The starting design is a 117-residue nanobody that sits against a mostly helical surface of mitochondrial succinate dehydrogenase assembly factor 2 from Strongyloididae. All structures and effects described here come from a prediction model, so real binding may differ.

Target sequence: MILLNTIKTIGASFSVVSKHNIYHTILKNAVSTDLKTKIIYKETDIQKQRARLYYQSKKRGILENDIIFGDFADEMLKSLSPKQLLEYDKIINGDTNEWDLFYYVTGRKEAPQEISKTSVFPIIKKFVSEKEGMNNCN

Starting nanobody: QVQLQESGGGLVQAGGSLRLSCKASGITVSDYTMTWYRQAPGKERELVALITNSGRILTVDSVKGRFTISRDNVQNTVYLEMNNLKPEDTAVYYCNAQSPDNDDEYWGQGTQVTVSS

Predicted structure:
Amino acid sequence: MILLNTIKTIGASFSVVSKHNIYHTILKNAVSTDLKTKIIYKETDIQKQRARLYYQSKKRGILENDIIFGDFADEMLKSLSPKQLLEYDKIINGDTNEWDLFYYVTGRKEAPQEISKTSVFPIIKKFVSEKEGMNNCN
Amino acid sequence: QVQLQESGGGLVQAGGSLRLSCKASGITVSDYTMTWYRQAPGKERELVALITNSGRILTVDSVKGRFTISRDNVQNTVYLEMNNLKPEDTAVYYCNAQSPDNDDEYWGQGTQVTVSS
Repeated sequence: MILLNTIKTIGASFSVVSKHNIYHTILKNAVSTDLKTKIIYKETDIQKQRARLYYQSKKRGILENDIIFGDFADEMLKSLSPKQLLEYDKIINGDTNEWDLFYYVTGRKEAPQEISKTSVFPIIKKFVSEKEGMNNCN
Repeated sequence: QVQLQESGGGLVQAGGSLRLSCKASGITVSDYTMTWYRQAPGKERELVALITNSGRILTVDSVKGRFTISRDNVQNTVYLEMNNLKPEDTAVYYCNAQSPDNDDEYWGQGTQVTVSS
């Protein structure tokens, strides 16, 4: 009785679908606890950074950047490596004003080497270029 | 051991086609962002196309419409289909795997593509 109520409460906190994931996680821990604990801990830190960057990408200082970085975050942020997430964080939250960010990622102005040499910057530029190409093909 | 083995390169005339393959062992390609890079003599390695773990595809403008990246999860292989090849496509093409969850990154040894005019 008490255990069933606890399960319902946990399910209500995460969603009805999530309760199967809780059981699955508990049952899987027997074989690789240290590896899964390390992976889960590192994924949680990365997930917190992704969540913050997702929000910050959609809340820029100019509408053009809300759209560009918001769309990039929607499609790409979950696929960036930890190194690329850190690079992205520094690019969008660094000292570069919003107009220069727009000009860098659209290729209208050459980015400084500290941005252009990052592994994430070419990915942002290619993403933006594909979006512009799709719009222009109409 | 993780290995990425590129194949399918060679000599082709301008306007021709090649299909590059990157067969992976030791990893599952659908867990990684798989990227094709190329490096021409005397130039820095540059991104050509990628397919993310979620299946999103990005292709650089210089090859858009001519090159297509794809993934076969059954064969654990990533492809780069290259059409309408130009002399400026001449380079060594490298397969790369990069994890979104950790610092794991793997490179293949490269396959030469040479496009004669």

Numbering runs sequentially along each chain, with no antibody scheme. CDR2 supplies much of the interface: its Leu50, Thr52 and Leu58 cover the target's Met76, Ser79, Ile123 and Phe127. The target's Ser79 also forms hydrogen bonds with the binder's Thr33 and Asn53. Binder residues 59 to 61 lie along the target's Lys126, Ser129 and Glu130, while CDR3 reaches the target's Lys42, Arg50, Ser79 and Ser81. Each mutation is made on the best design so far, which I'll call the reference.

Round 1 changes arginine 56 to asparagine in CDR2, and in silico, affinity declines relative to the reference. Arg56 only grazes the target's Glu75, and the variant cannot be placed reliably. Losing a long, positive side chain near an acidic residue may be the cost, so Arg56 stays.

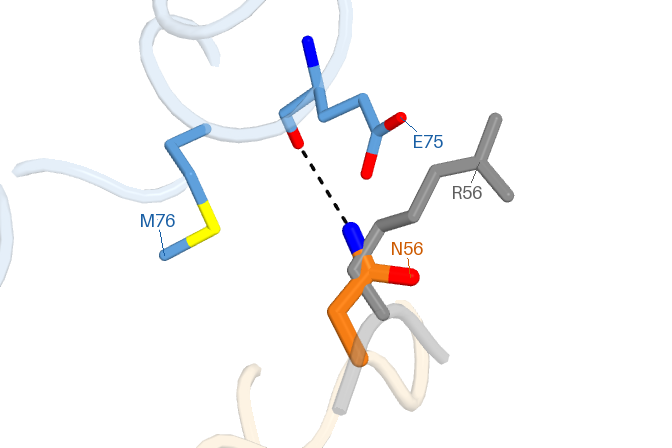
Arginine 56 to asparagine near the target's Glu75 and Met76, with the old side chain gray, the new one orange and target residues blue. In every panel, a dashed line is a polar contact in that particular model; only those that persist from model to model count as bonds in the text.

Round 2 takes asparagine 53 to aspartate, also in CDR2. The predicted affinity exceeds that of the reference, and this variant takes its place. Both side chains hydrogen bond to the target's Ser79. They are nearly the same shape, so the likely gain is that a charged carboxylate accepts a hydrogen bond more strongly than a neutral amide.

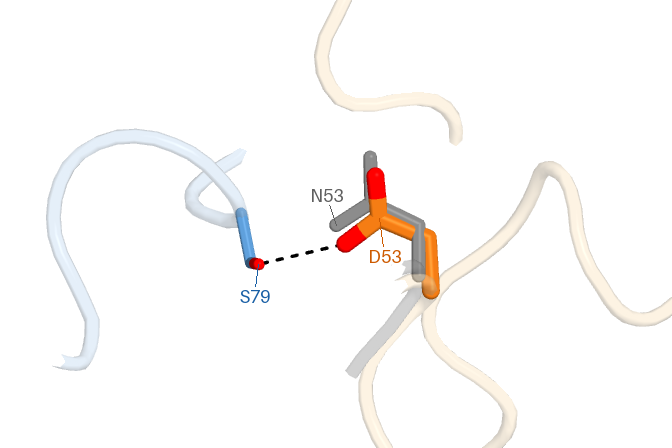
Asparagine 53 to aspartate, with the target's Ser79.

Round 3 mutates threonine 33 to asparagine in CDR1, and the nanobody is expected to be a far inferior binder. Thr33 hydrogen bonds to the backbone of the target's Ser79, whereas the variant has no dependable binding mode. Asparagine holds its polar atoms farther out, which may spoil the local fit.

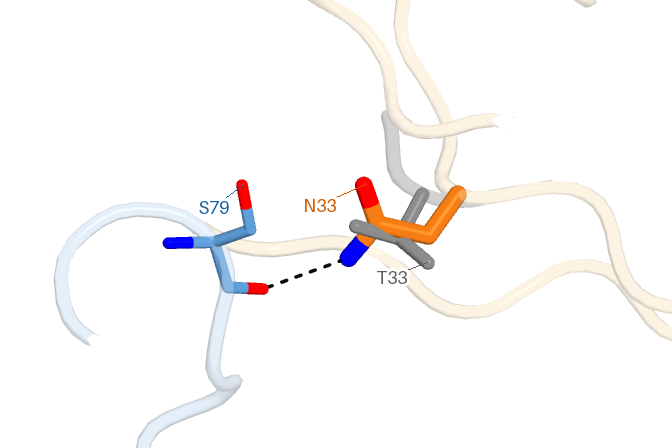
Threonine 33 to asparagine, with the target's Ser79.

In round 4, upon changing leucine 50 to aspartate in CDR2, the complex is predicted to form far less readily. Leu50 rests against the target's Ile123, and with Asp50 the model finds no convincing arrangement. A carboxylate facing a hydrocarbon side chain would give up water without gaining a polar partner, a plausible reason for the drop.

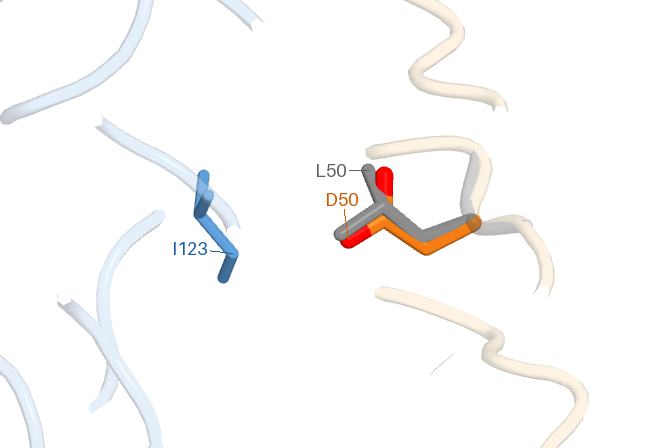
Leucine 50 to aspartate, overlaid on the reference pose beside the target's Ile123.

Round 5 swaps serine 99 to asparagine in CDR3, and predicted binding is roughly maintained. Old and new side chains alike just brush the target's Ser81 and Pro82, so one modest polar residue seems as good as another. The reference keeps Ser99.

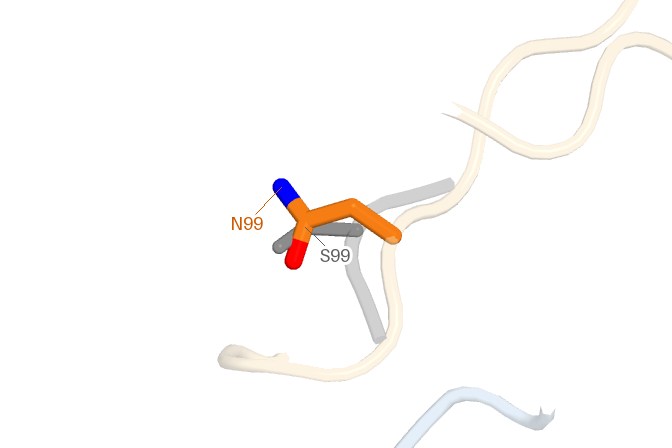
Serine 99 to asparagine, with no target residue near enough to draw.

Round 6 changes serine 54 to aspartate in CDR2, and computed affinity falls below the reference. Ser54 has only a faint contact with the target's Ser79, while Asp54 makes a salt bridge to the target's Lys78. The binder's Leu47 and Arg56 also gain packing against the target's Pro122 and Glu75, respectively. However, the binder's Thr52 comes off the target's Met76, and Arg56 loses the salt bridge it has with the target's Glu130 in the reference. The new ion pair apparently does not repay those losses.

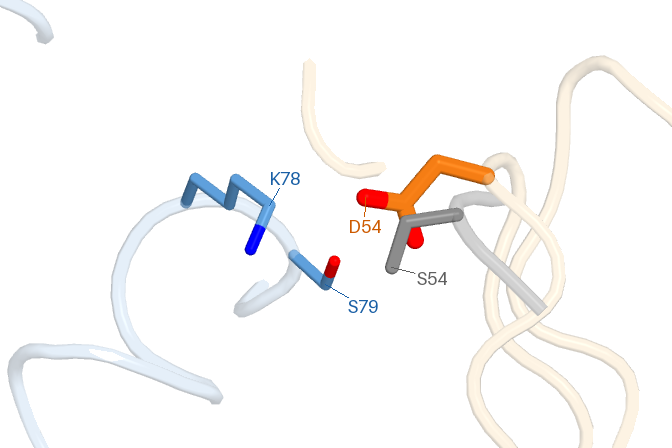
Serine 54 to aspartate, with the target's Lys78 and Ser79.

Round 7 tries serine 99 to phenylalanine, and the modelled affinity trails that of the reference by a wide margin. Ser99 sits at the fringe of the target's Ser81 and Pro82, and the variant has no trustworthy placement. Since asparagine is tolerated, the trouble is probably the ring's bulk or hydrophobicity, perhaps through an effect on the shape of CDR3.

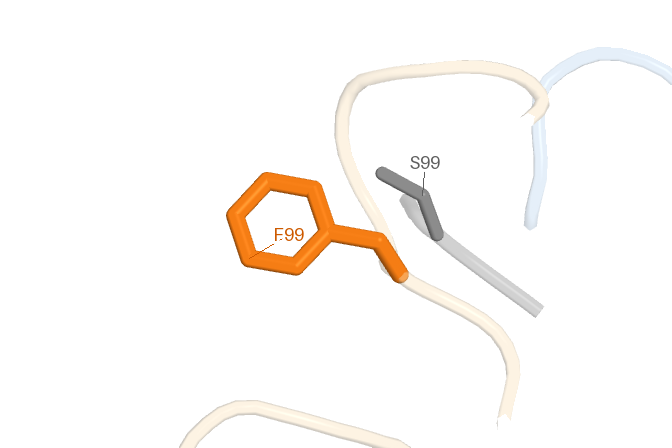
Serine 99 to phenylalanine, with no target residue within drawing range.

Round 8 takes asparagine 102 to arginine in CDR3, giving what is expected to be an about equivalent binder. Asn102 skims the target's Pro82, and Arg102 adds only a similarly light touch on Ser81 next door. The binder's Leu47 picks up the target's Pro122, but the new charge finds no partner, and the mutation is not kept.

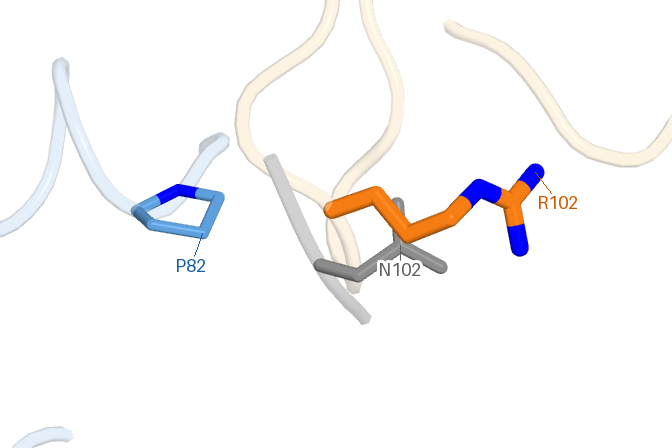
Asparagine 102 to arginine, with the target's Pro82.

Round 9 mutates leucine 58 to phenylalanine in CDR2, and in the model the complex forms much less readily. Leu58 nestles against the target's Met76 and Phe127, bridging two helices. Phenylalanine is hydrophobic too, yet it yields no reliable complex. My reading is that a larger, flat ring cannot fit where the branched leucine does.

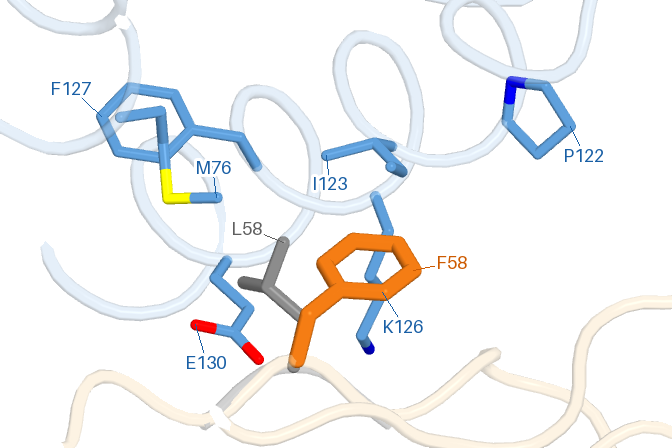
Leucine 58 to phenylalanine, overlaid on the reference pose among target residues including Met76, Ile123, Lys126 and Phe127.

Round 10 changes aspartate 103 to isoleucine in CDR3, and predicted binding is sharply reduced. Although Asp103 forms a salt bridge with the target's Lys42 in the starting design, in the reference it hardly reaches that lysine or the target's Pro82. The variant's position is uncertain, and such light contacts don't explain so large a loss. The loop may need a polar residue here.

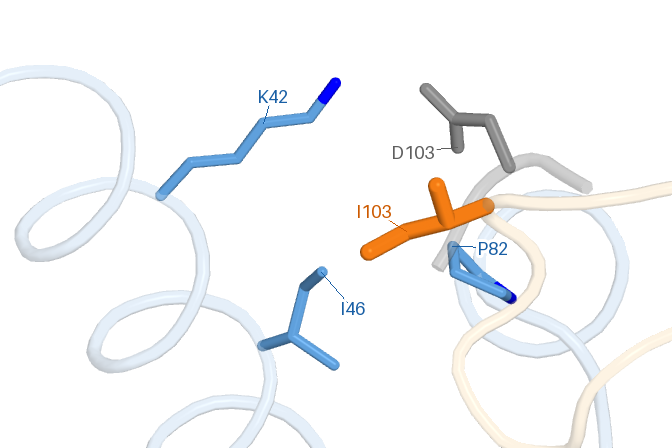
Aspartate 103 to isoleucine, overlaid on the reference pose near the target's Lys42, Ile46 and Pro82.

Round 11 converts aspartate 53 to serine, and in silico, affinity declines steeply. Asp53 hydrogen bonds to the target's Ser79, while the serine variant cannot be placed with confidence. Serine can form hydrogen bonds, but it is shorter than both aspartate and asparagine and may not span the gap.

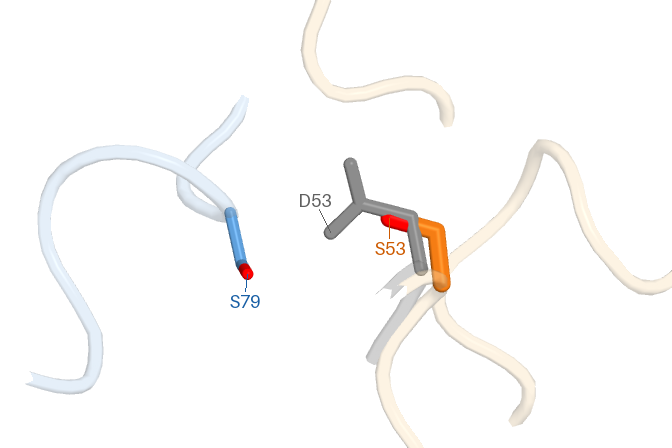
Aspartate 53 to serine, with the target's Ser79.

Round 12 tries aspartate 53 to tryptophan, whose predicted affinity falls far short of the reference. No credible binding mode emerges once a large indole replaces the carboxylate bonded to the target's Ser79. Taken together, the variants suggest that this position needs a hydrogen bond acceptor of about aspartate's size.

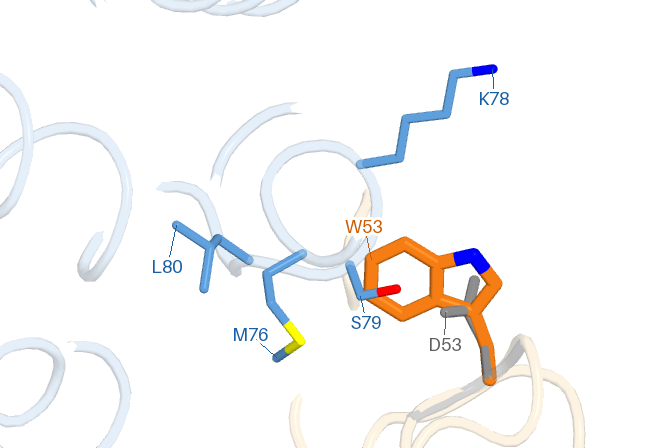
Aspartate 53 to tryptophan, overlaid on the reference pose with the target's Met76, Lys78, Ser79 and Leu80.

Round 13 changes threonine 52 to leucine in CDR2, and the result is expected to be an inferior binder. Leu52 lies against the target's Met76 and Ser79 just as Thr52 does, but the binder's Thr33 loses its hydrogen bond to that serine's backbone. The larger side chain may shift how its neighbours seat on the helix.

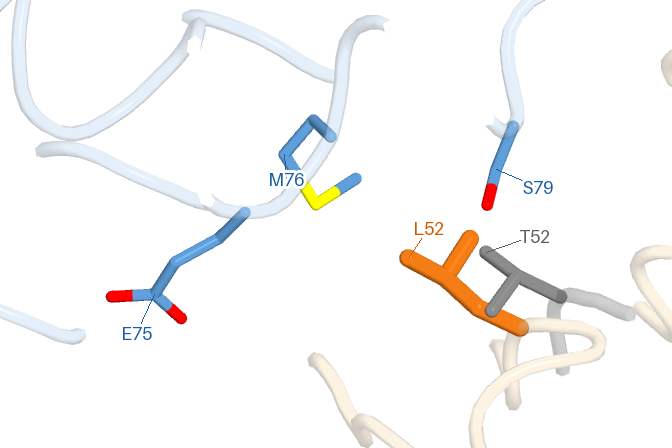
Threonine 52 to leucine, with the target's Glu75, Met76 and Ser79.

In round 14, upon mutating threonine 59 to aspartate in CDR2, the complex is predicted to form far more readily. Asp59 joins Asp53 in the new reference. Neither side chain does much directly: Thr59 grazes the target's Glu130, and Asp59 its Lys126.

The larger changes are elsewhere. The binder's Leu47 settles onto the target's Pro122 and Lys126, and the binder's Asp103 gains a hydrogen bond to the backbone of the target's Lys83. Meanwhile, the binder's Thr33 and Gln98 lose hydrogen bonds to the target's Ser79 backbone and Gln84, respectively. A negative charge near Lys126 may encourage a better overall seating, though the contacts don't establish that.

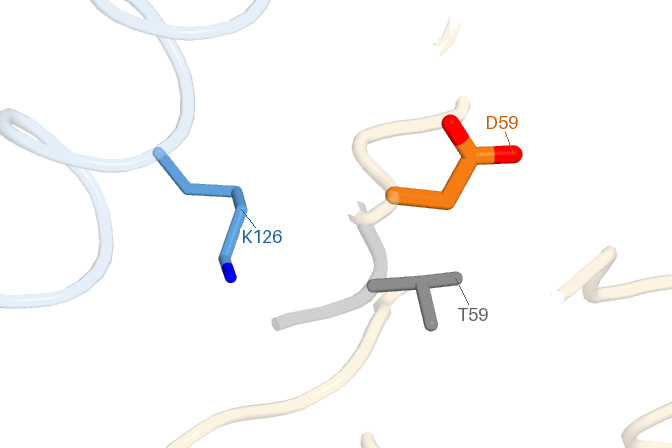
Threonine 59 to aspartate, with the target's Lys126.

Round 15 takes leucine 58 to tyrosine, and modelled binding is greatly reduced. In this reference Leu58 is tucked against the target's Met76, Lys126 and Phe127, and with tyrosine there is no well-defined complex. Both aromatic replacements fare badly, which points to the ring's size and shape more than to the hydroxyl.

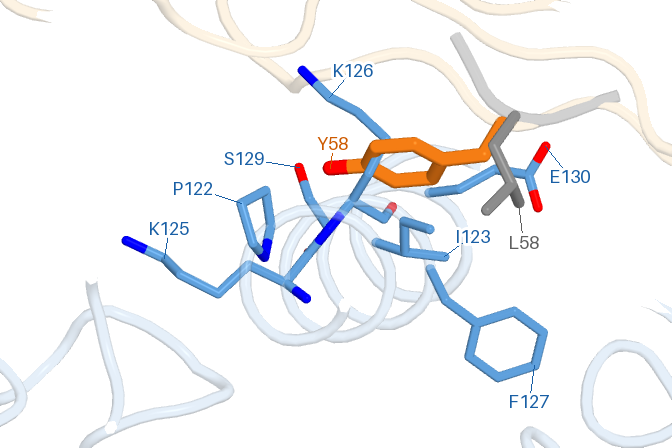
Leucine 58 to tyrosine, overlaid on the reference pose among target residues including Ile123, Lys126, Phe127 and Glu130.

Round 16 mutates threonine 33 to glycine, and computed affinity drops far below the reference. By now Thr33 only brushes the target's Ser79, so its earlier hydrogen bond cannot account for this, and the variant offers no reliable structure to inspect. With asparagine also disfavored, threonine's compact, branched shape may be supporting the surrounding loops.

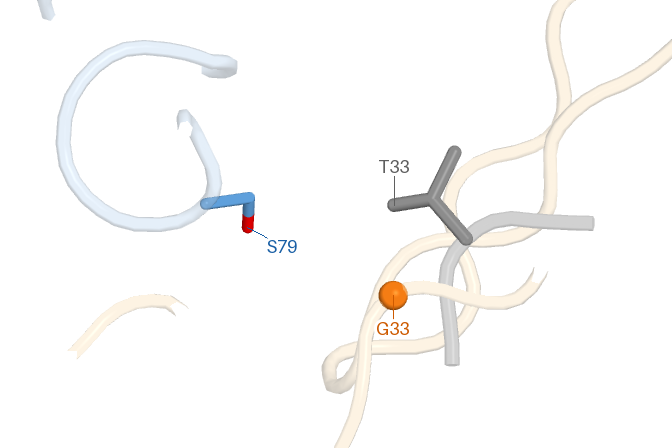
Threonine 33 to glycine, with the target's Ser79.

Round 17 changes isoleucine 57 to leucine in CDR2. The predicted affinity exceeds that of the reference, and the mutation is kept. Both residues make only marginal contact with the target's Glu130, so the contacts leave the gain unexplained. Moving the branch away from the backbone might help this stretch of CDR2 settle.

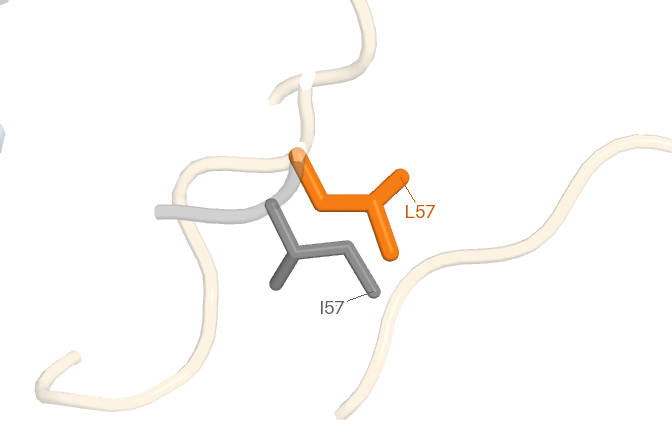
Isoleucine 57 to leucine, with no target residue close enough to show.

The best design overall combines asparagine 53 to aspartate, threonine 59 to aspartate and isoleucine 57 to leucine. It is predicted to bind far better than the start, and its interface is modelled with confidence.

Final nanobody: QVQLQESGGGLVQAGGSLRLSCKASGITVSDYTMTWYRQAPGKERELVALITDSGRLLDVDSVKGRFTISRDNVQNTVYLEMNNLKPEDTAVYYCNAQSPDNDDEYWGQGTQVTVSS

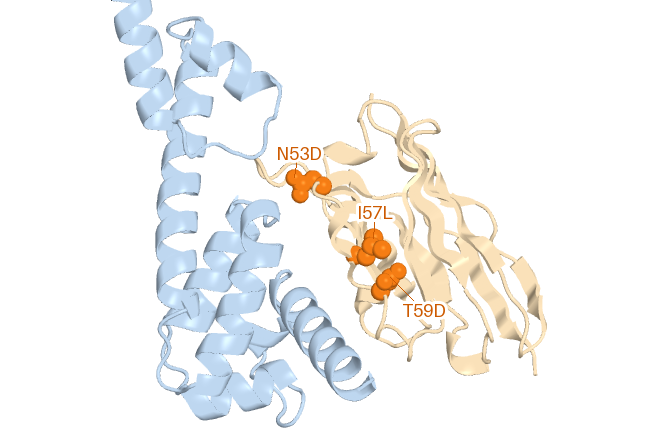
The whole final complex, with the target pale blue, the binder pale orange and the side chains that differ from the start as orange spheres.

For this target, the predictions favor an aliphatic core. The binder's Leu47 covers the target's Pro122, Ile123 and Lys126, its Leu50 meets the target's Ile123, and its Leu58 fits against the target's Met76, Lys126 and Phe127. Around the target's Ser79, they favor closely sized polar residues on the binder: aspartate at 53 and threonine at 33 and 52.

At the rim, the binder's Arg56 forms salt bridges with the target's Glu75 and Glu130, while binder residues 48 and 59 to 61 hydrogen bond to the target's Lys126, Glu130 and Ser129, mostly through their own backbone. Leucine is preferred at binder position 57 and aspartate at 59. Some like-charge proximity is tolerated, since the binder's Asp59 lies near the target's Glu130 and its Arg56 near the target's Lys131. In CDR3, Gln98, Pro100 and Asp103 engage the target's Ser81, Ser79 and Lys83, respectively, and positions 99 and 102 accept the polar swaps tried without benefit.

On the binder, the predictions argue against aromatic rings at 53, 58 and 99, a negative charge at 50 or 54, a shorter side chain at 53, extra bulk at 52, and giving up Thr33, Arg56 or Asp103.